Q: What surface does this minibinder cover on its target, a TAXI-family TRAP transporter solute receptor from Pseudomonadota?

The target sequence: MMKIRTLKAFVLAGMTCFAGSVQAQNLTLASGPSGGTWYPLGAALAKIIEEEIPGTRVSVVNGVTVANILGTNAGQYDLALSLSTSNVDAIEGVGDSFPATQDNIRGIVGFYPAPYQMAVSADSDIQTISDFSGKVINPGVVGGATDVLTHAILDLNGLSYDDMDRVERLSYADASMQLKDGHLDVFCGILSVPSGAITEAALGSGVRLIPMDEESISKLKEKNGGYVSVEIPGGTYKGQDEPVPAIGMNNVLIANADLDADLVEKITRAIVENAEKLHAVNAALNNFGPDTAANGIGAELHPGAAAYFGQQ

The starting binder, 70 residues long: MKRFRKYSDEDFDEARREFRRRADKSEDGDDLFMEVVHEVAEETGLSVEEAKRELLKSMFGVKDDSVFFG

Predicted structure:
């Protein structure tokens, strides 16, 4: 009887037939909350990387921009989604979130802009930022990105929160409802285009977006090189027929500086050369491709990413 | 009479889980995260910066400040 072909031999043969092995390359990618664009983007990126780079696994975790940058800098994350302006702040060690320079983050690609949007009812008399005086505005939570940018934009236009009738601290969802109900005059948000919150507010009588002035855009870009100019297309929201100039920041991928350069080159190639698979994730990604991928990251390219883009 | 609640590690973990539950319907997780930071700061008497650091440590699953701020 076949003593050497016992159950142990069948298990070993079964293990040999199950040749798909866990590889040494286990990566963590920090994304965003489940309700945002970053989570499905992170999942799509993980799938592309795993398919294009055999033996690589990518675990996607929830995150927020500050945690993603800090965790990537410390080496807890290999990859993370981030914002171009936050990358600049982190590298410079600016603000309460980054008390020390974050020297160990590197750029891979820039995906899409998130413009700052100032929405009013289509019926509103508000035409310019100067018209916000005496109005009820919602820059959101104190110390959030929307609040910081709203304050800076008002200041560049000779205004402060003291010039407002009231400053609200509502979520985008609640502010959208208040705008639609006529209890809020100006909705402020840093959001992809189109925004669900602004689209919801527009279901009433429509909305208009207040344009950014050219001087304010220029000054913001001088202050933080991660800012990008964005044009919001006409017809994006009910009531907004004309294109609107805006300031925004890019949603980007960063890596820990110590991640292997040959691996990062393969990751960069996988993402850029499969850009059409990302278009299906969200309409905001429709313009992502080889012509845009190296732009507006707000961090020095990882050597592997630089090697990829240098070949193109 | 001001009465602050001292948070355990589990209380910070519950605040992080509450953030996640609310984030399922949010377009901007960063602003929502700051809302939770303010709620924790108000309840505990911590500064906004201290509350933020504790929630970030919960997100990383660590207890040592120096990993991220040194």
């Amino acid at each position: 009887m076949m003593k050497i072909r016992t159950l142990k031999a069948f298990v070993l043969a079964g293990m040999t037939c199950f040749a798909g092995s866990v590889q040494a390359q286990n990566l963590t990618l920090a994304s965003g909350p489940s309700g945002g664009t970053w989570y499905p983007l992170g999942a799509a990126l993980a799938k592309i990387i795993e398919e294009e780079i055999p033996g690589t696994r990518v675990s996607v975790v929830n995150g927020v921009t500050v945690a993603n940058i800090l965790g990537t800098n410390a080496g807890q994350y290999d990859l993370a989604l981030s914002l171009s302006t936050s990358n600049v702040d982190a590298i410079e060690g600016v603000g309460d979130s980054f008390p020390a320079t974050q020297d160990n983050i590197r750029g891979i690609v820039g995906f899409y802009p998130a413009p700052y949007q100032m929405a009013v009812s289509a019926d509103s008399d508000i035409q310019t930022i100067s018209d916000f005086s005496g109005k009820v505005i919602n820059p959101g939570v104190v110390g959030g990105a929307t609040d910081v940018l709203t304050h800076a934009i008002l200041d560049l236009n000779g205004l402060s929160y003291d010039d407002m009738d009231r400053v609200e601290r509502l979520s985008y969802a609640d502010a959208s409802m208040q705008l639609k109900d006529g209890h809020l005059d100006v909705f402020c948000g840093i959001l992809s285009v189109p925004s669900g919150a602004i689209t919801e507010a527009a279901l009433g009588s429509g909305v208009r977006l207040i344009p950014m002035d050219e001087e304010s855009i220029s000054k913001l870009k001088e202050k933080n090189g991660g800012y990008v100019s964005v044009e919001i297309p006409g017809g994006t929201y009910k009531g907004q027929d004309e294109p609107v100039p805006a300031i925004g920041m890019n949603n980007v991928l960063i890596a820990n500086a110590d991640l292997d350069a040959d691996l990062v080159e393969k990751i960069t190639r996988a993402i850029v050369e499969n850009a059409e698979k990302l278009h299906a994730v969200n309409a905001a990604l429709n313009n992502f491709g080889p012509d845009t991928a190296a732009n507006g990251i707000g961090a020095e390219l990882h050597p592997g990413a630089a090697a990829y883009f240098g070949q193109q | 009479m001001k009465r602050f609640r001292k948070y355990s590690d589990e209380d910070f973990d519950e605040a992080r889980r509450e953030f996640r539950r609310r984030a399922d319907k949010s377009e901007d997780g960063d602003d929502l995260f700051m809302e939770v930071v303010h709620e924790v700061a108000e309840e505990t008497g911590l500064s906004v910066e201290e509350a933020k650091r504790e929630l970030l440590k919960s997100m990383f699953g660590v207890k040592d400040d120096s990993v991220f701020f040194g």

A: Its three helices and their loops cover a largely nonpolar patch around a target helix, along with nearby strand residues and glycine-rich loops that offer backbone hydrogen bonds. All structures and effects on binding described here come from computation rather than measurement.

Q: The first design carries E35D, in binder helix 2. What happens?

A: Glu35 rests against the target's Val141, and shortening it is predicted to diminish binding. Asp35 still touches Val141, but the binder's neighbouring Met34 no longer does, so the cost may lie in looser packing around that valine. The starting design remains the baseline.

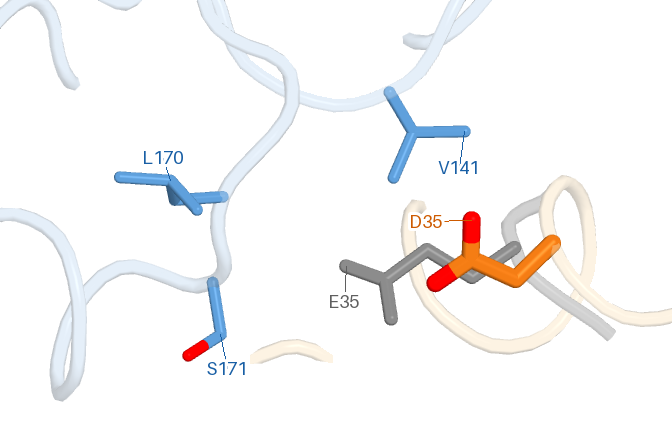
E35D beside target Val141, Leu170 and Ser171, with the old side chain gray, the new one orange and target residues blue. Here and below, any dashes link polar atoms that lie close in one sampled model; the text counts only contacts that most of the models share.

Q: What about D31E, one turn earlier?

A: Asp31 touches target Val141 and hydrogen-bonds to Thr146 and the Ala145 backbone. With glutamate, the modelled interface improves. Glu31 trades those bonds for one to the Val141 backbone and lies against both Val141 and Tyr172 of the target. The extra methylene probably lets it span the two. D31E joins the baseline.

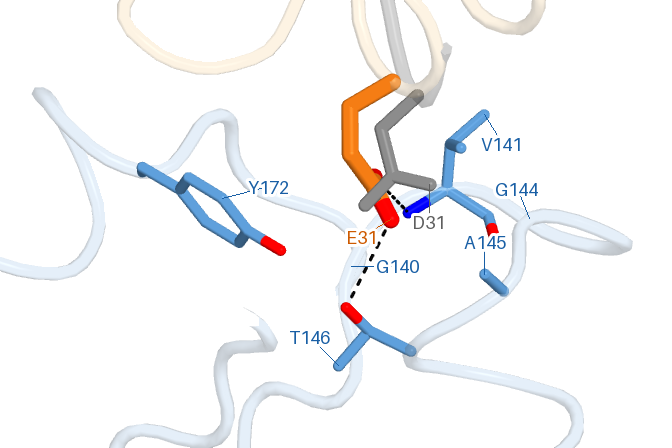
D31E among target Val141, Ala145, Thr146 and Tyr172.

Q: And E31Q at the same position?

A: This removes the charge from the side chain bridging target Val141 and Tyr172, and predicted binding holds steady. Gln31 touches both residues, though without the backbone hydrogen bond. That suggests length matters more here than charge. The baseline keeps Glu31.

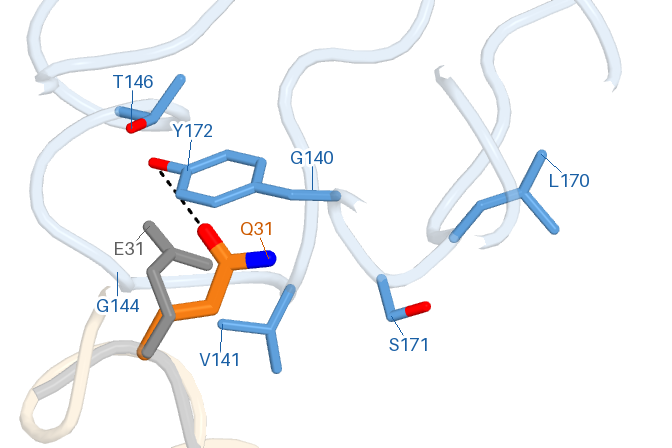
E31Q with target Val141, Thr146 and Tyr172.

Q: How does R20Y, in helix 1, fare?

A: In the baseline, Arg20 only grazes Asn62 on a target strand. The substitution is predicted to boost binding. Tyr20 lies against target Pro33 and Asn62 and hydrogen-bonds to the Asn62 backbone. Aromatic rings pair well with proline, and the stiffer tyrosine plausibly settles where a flexible arginine does not. R20Y is carried forward.

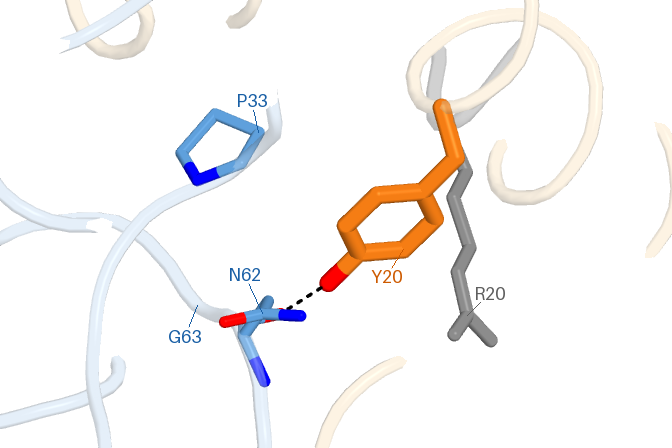
R20Y next to target Pro33, Asn62 and Gly63.

Q: G29F puts a ring at the start of helix 2. What follows?

A: Gly29 has little contact with target Pro33 and Val64, and the modelled interface is about as good with phenylalanine. Phe29 reaches both, plus target Trp38, while the binder's Tyr20 and Asp24 switch hydrogen-bond partners. The rearrangement may offset the added packing. Gly29 stays.

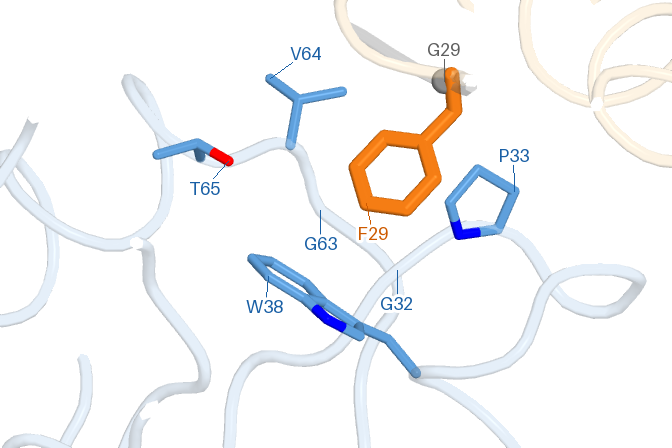
G29F near target Pro33, Trp38 and Val64.

Q: What does F60N do in helix 3?

A: Phe60 covers target Ala67, Leu70, Gly71, Gln76 and Tyr77, and its backbone bonds to Gln76. Predicted binding is essentially unchanged. Asn60 keeps that bond and covers less of the patch, but adds hydrogen bonds to Gln76, Tyr77 and the Ala67 backbone. These seem to compensate for the lost ring. The substitution is not kept.

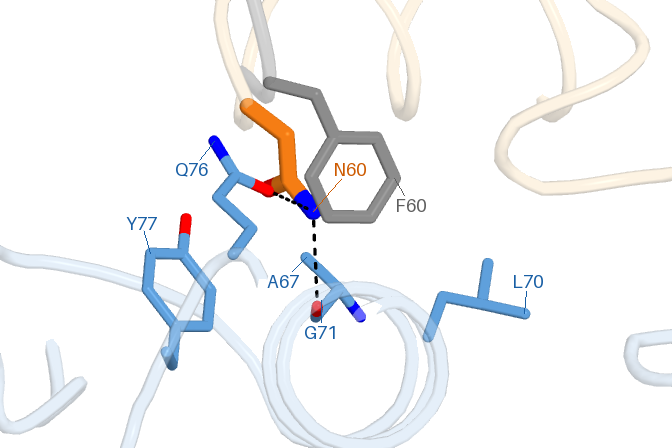
F60N with target Ala67, Leu70, Gln76 and Tyr77.

Q: Back in helix 2, what comes of M34R?

A: Met34 leans on target Val141, and replacing it leaves the modelled interface level with the baseline. Arg34 retains that contact, extends over target Gly143 and Gly144, bonds to the Gly143 backbone and forms a salt bridge with Asp96. The cost of stripping water from charged groups may cancel the gain. Met34 remains.

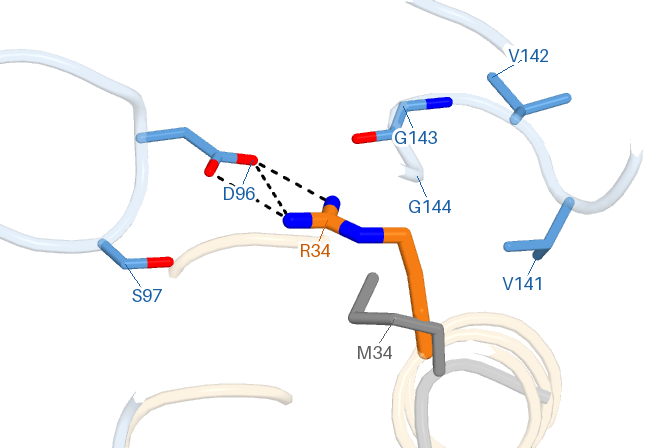
M34R alongside target Asp96, Val141, Gly143 and Gly144.

Q: And M34Q?

A: Again the starting point is methionine on target Val141, and again predicted binding hardly moves. Gln34 touches target Val141 and Gly143 and bonds to the Val142 backbone. All three side chains reach Val141, which may be the main requirement here. The baseline is unchanged.

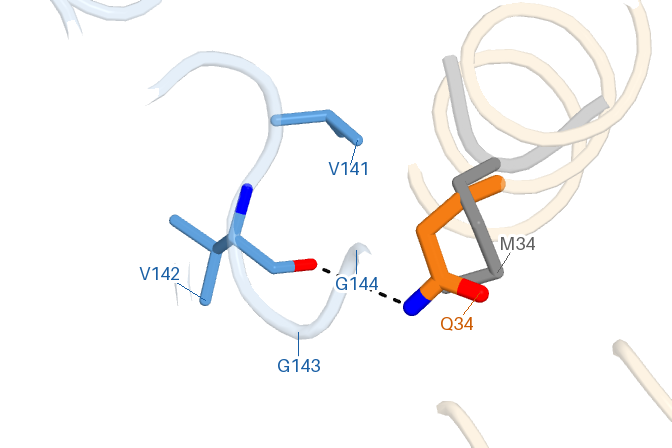
M34Q by the target loop from Val141 to Gly144.

Q: How does the design with F60L compare?

A: The baseline still has Phe60 spread over the target patch between Ala67 and Tyr77. Leucine is predicted to boost binding. Leu60 contacts target Ala67, Leu70 and Tyr77 and keeps the backbone bond to Gln76, while the binder's Met59 now reaches Ala67 too. A smaller hydrophobic side chain probably lets helix 3 sit more snugly. F60L enters the baseline.

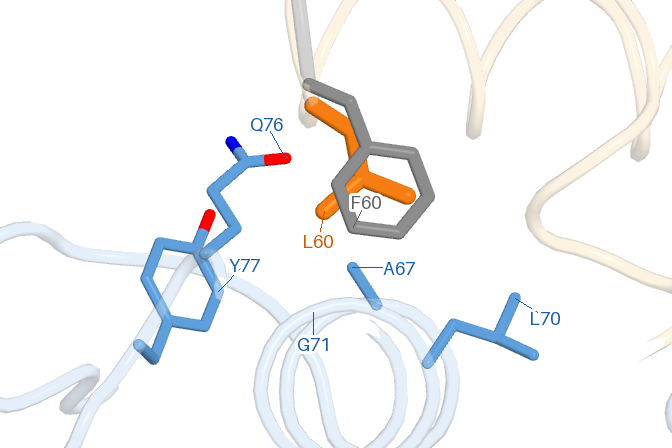
F60L against target Ala67, Leu70, Gln76 and Tyr77.

Q: What if L60K follows?

A: Leu60 sits on target Ala67, Leu70 and Tyr77, and with lysine the modelled interface deteriorates sharply. Lys60 gives up that packing, touching target Val61 and making a backbone bond to Tyr77 instead. The binder's Val67 also loses target Leu70. The patch accepts neutral asparagine, so the likely problem is burying a long, charged side chain. Leu60 is retained.

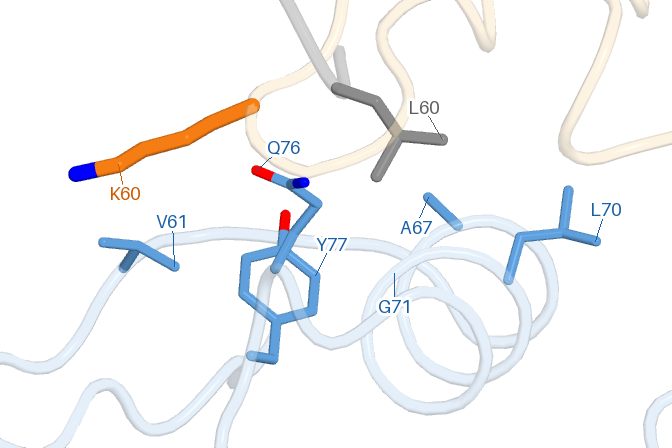
L60K with target Val61, Ala67, Leu70 and Tyr77.

Q: What about D24Q, in the loop after helix 1?

A: Asp24 hydrogen-bonds to target Ser34. The substitution makes no appreciable difference to predicted binding. Gln24 merely brushes target Ser34 and Gly35, which suggests that the lost bond contributes little. The baseline keeps Asp24.

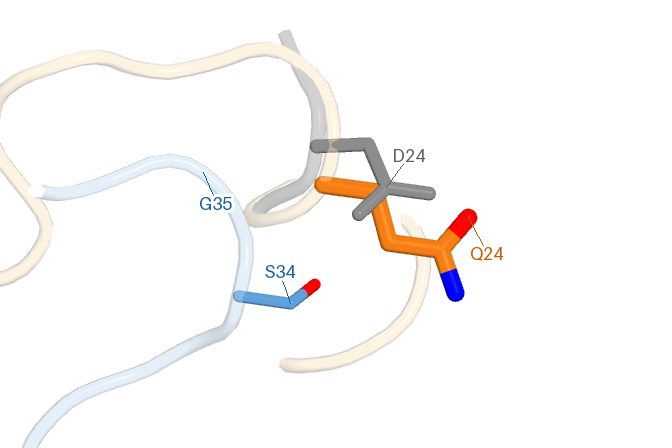
D24Q beside target Ser34 and Gly35.

Q: A23S adds a hydroxyl in helix 1. What is the effect?

A: Ala23 nestles against target Pro33. Serine is predicted to diminish binding greatly. This design cannot be placed reliably on the target, so there are no new contacts to explain the result. Possibly a tight, nonpolar contact leaves the hydroxyl without room or a partner. Ala23 stays.

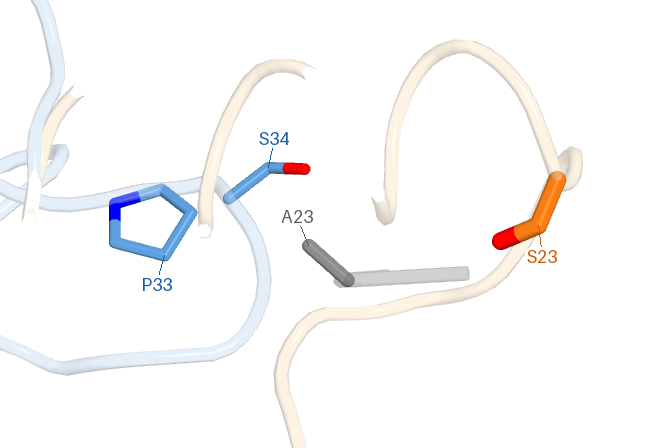
A23S near target Pro33 and Ser34, with the variant laid onto the baseline's pose.

Q: And G70T, at the binder's C-terminus?

A: Gly70 only skims target Asn73, Thr101 and Gln102. The modelled interface neither improves nor deteriorates. Thr70 stays at the fringe of Asn73 and Thr101, probably too peripheral to matter, and is not adopted.

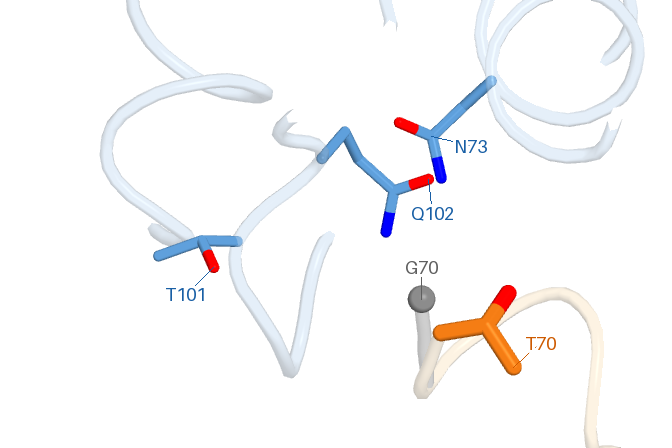
G70T with target Asn73, Thr101 and Gln102.

Q: E49R reverses a charge in helix 3. How does that turn out?

A: Glu49 makes marginal contact with target Asp96, which is also negative. Predicted binding stays about the same. Arg49 forms a salt bridge with Asp96, as does the binder's Lys52, but such pairs may be worth little where water competes for them. Glu49 remains.

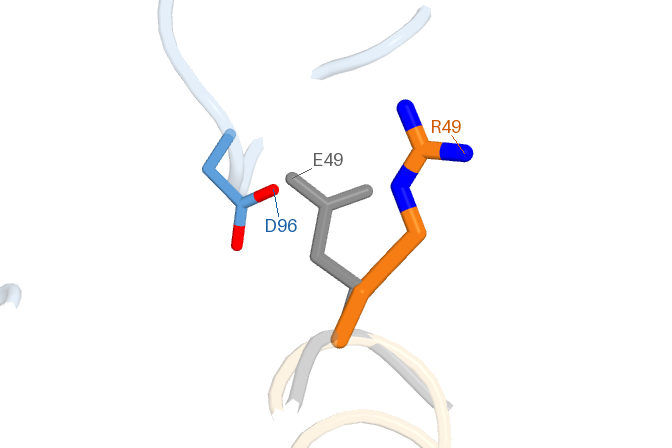
E49R opposite target Asp96.

Q: What does D24A do?

A: It removes the side chain that bonds to target Ser34, and the modelled interface is comparable to the baseline. Ala24 scarcely meets target Ser34 and Gly35. As with glutamine, the bond appears dispensable. The substitution is not carried forward.

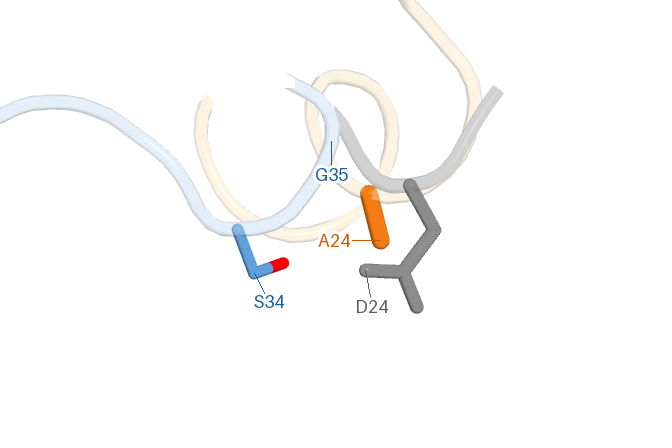
D24A next to target Ser34 and Gly35.

Q: Which design ranks highest overall?

A: The one combining R20Y, D31E and F60L, which together are predicted to boost binding greatly over the start. Its interface is modelled with confidence.

Its sequence: MKRFRKYSDEDFDEARREFYRRADKSEDGDELFMEVVHEVAEETGLSVEEAKRELLKSMLGVKDDSVFFG

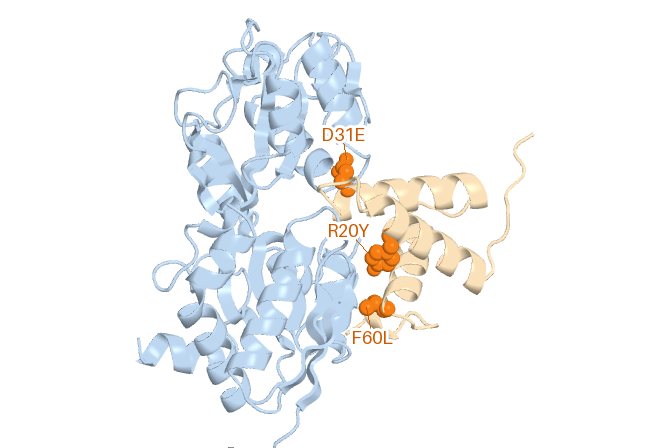
The whole complex, with the target pale blue, the binder pale orange and the side chains from R20Y, D31E and F60L as orange spheres.

Q: So what does this target want from a binder?

A: The predictions favor close fit in three areas. Around target Pro33 and Asn62, they favor tyrosine at binder position 20 and a small, nonpolar alanine at 23. Around target Val141 and Tyr172, they favor reach: glutamate or glutamine at binder position 31, glutamate at 35, and a long side chain at 34. On the target's Ala67, Leu70 and Tyr77, leucine does best of the residues compared at binder position 60.

Other contacts support these, although no substitution tests them. The binder's Phe19, Phe33 and Met59 cover target Val64, its Leu56 meets target Ala67, and its Phe68 and Phe69 rest on target Pro99. Its Glu27, Asp28, Asp30 and His38 hydrogen-bond to target Ser195, Tyr172, Thr65 and the Val142 backbone, respectively.

Binder positions 24, 29, 49 and 70 tolerate the alternatives examined, and extra salt bridges to target Asp96 bring no predicted gain. The predictions favor avoiding the shorter aspartate at binder positions 31 and 35 and, above all, serine at 23 and lysine at 60.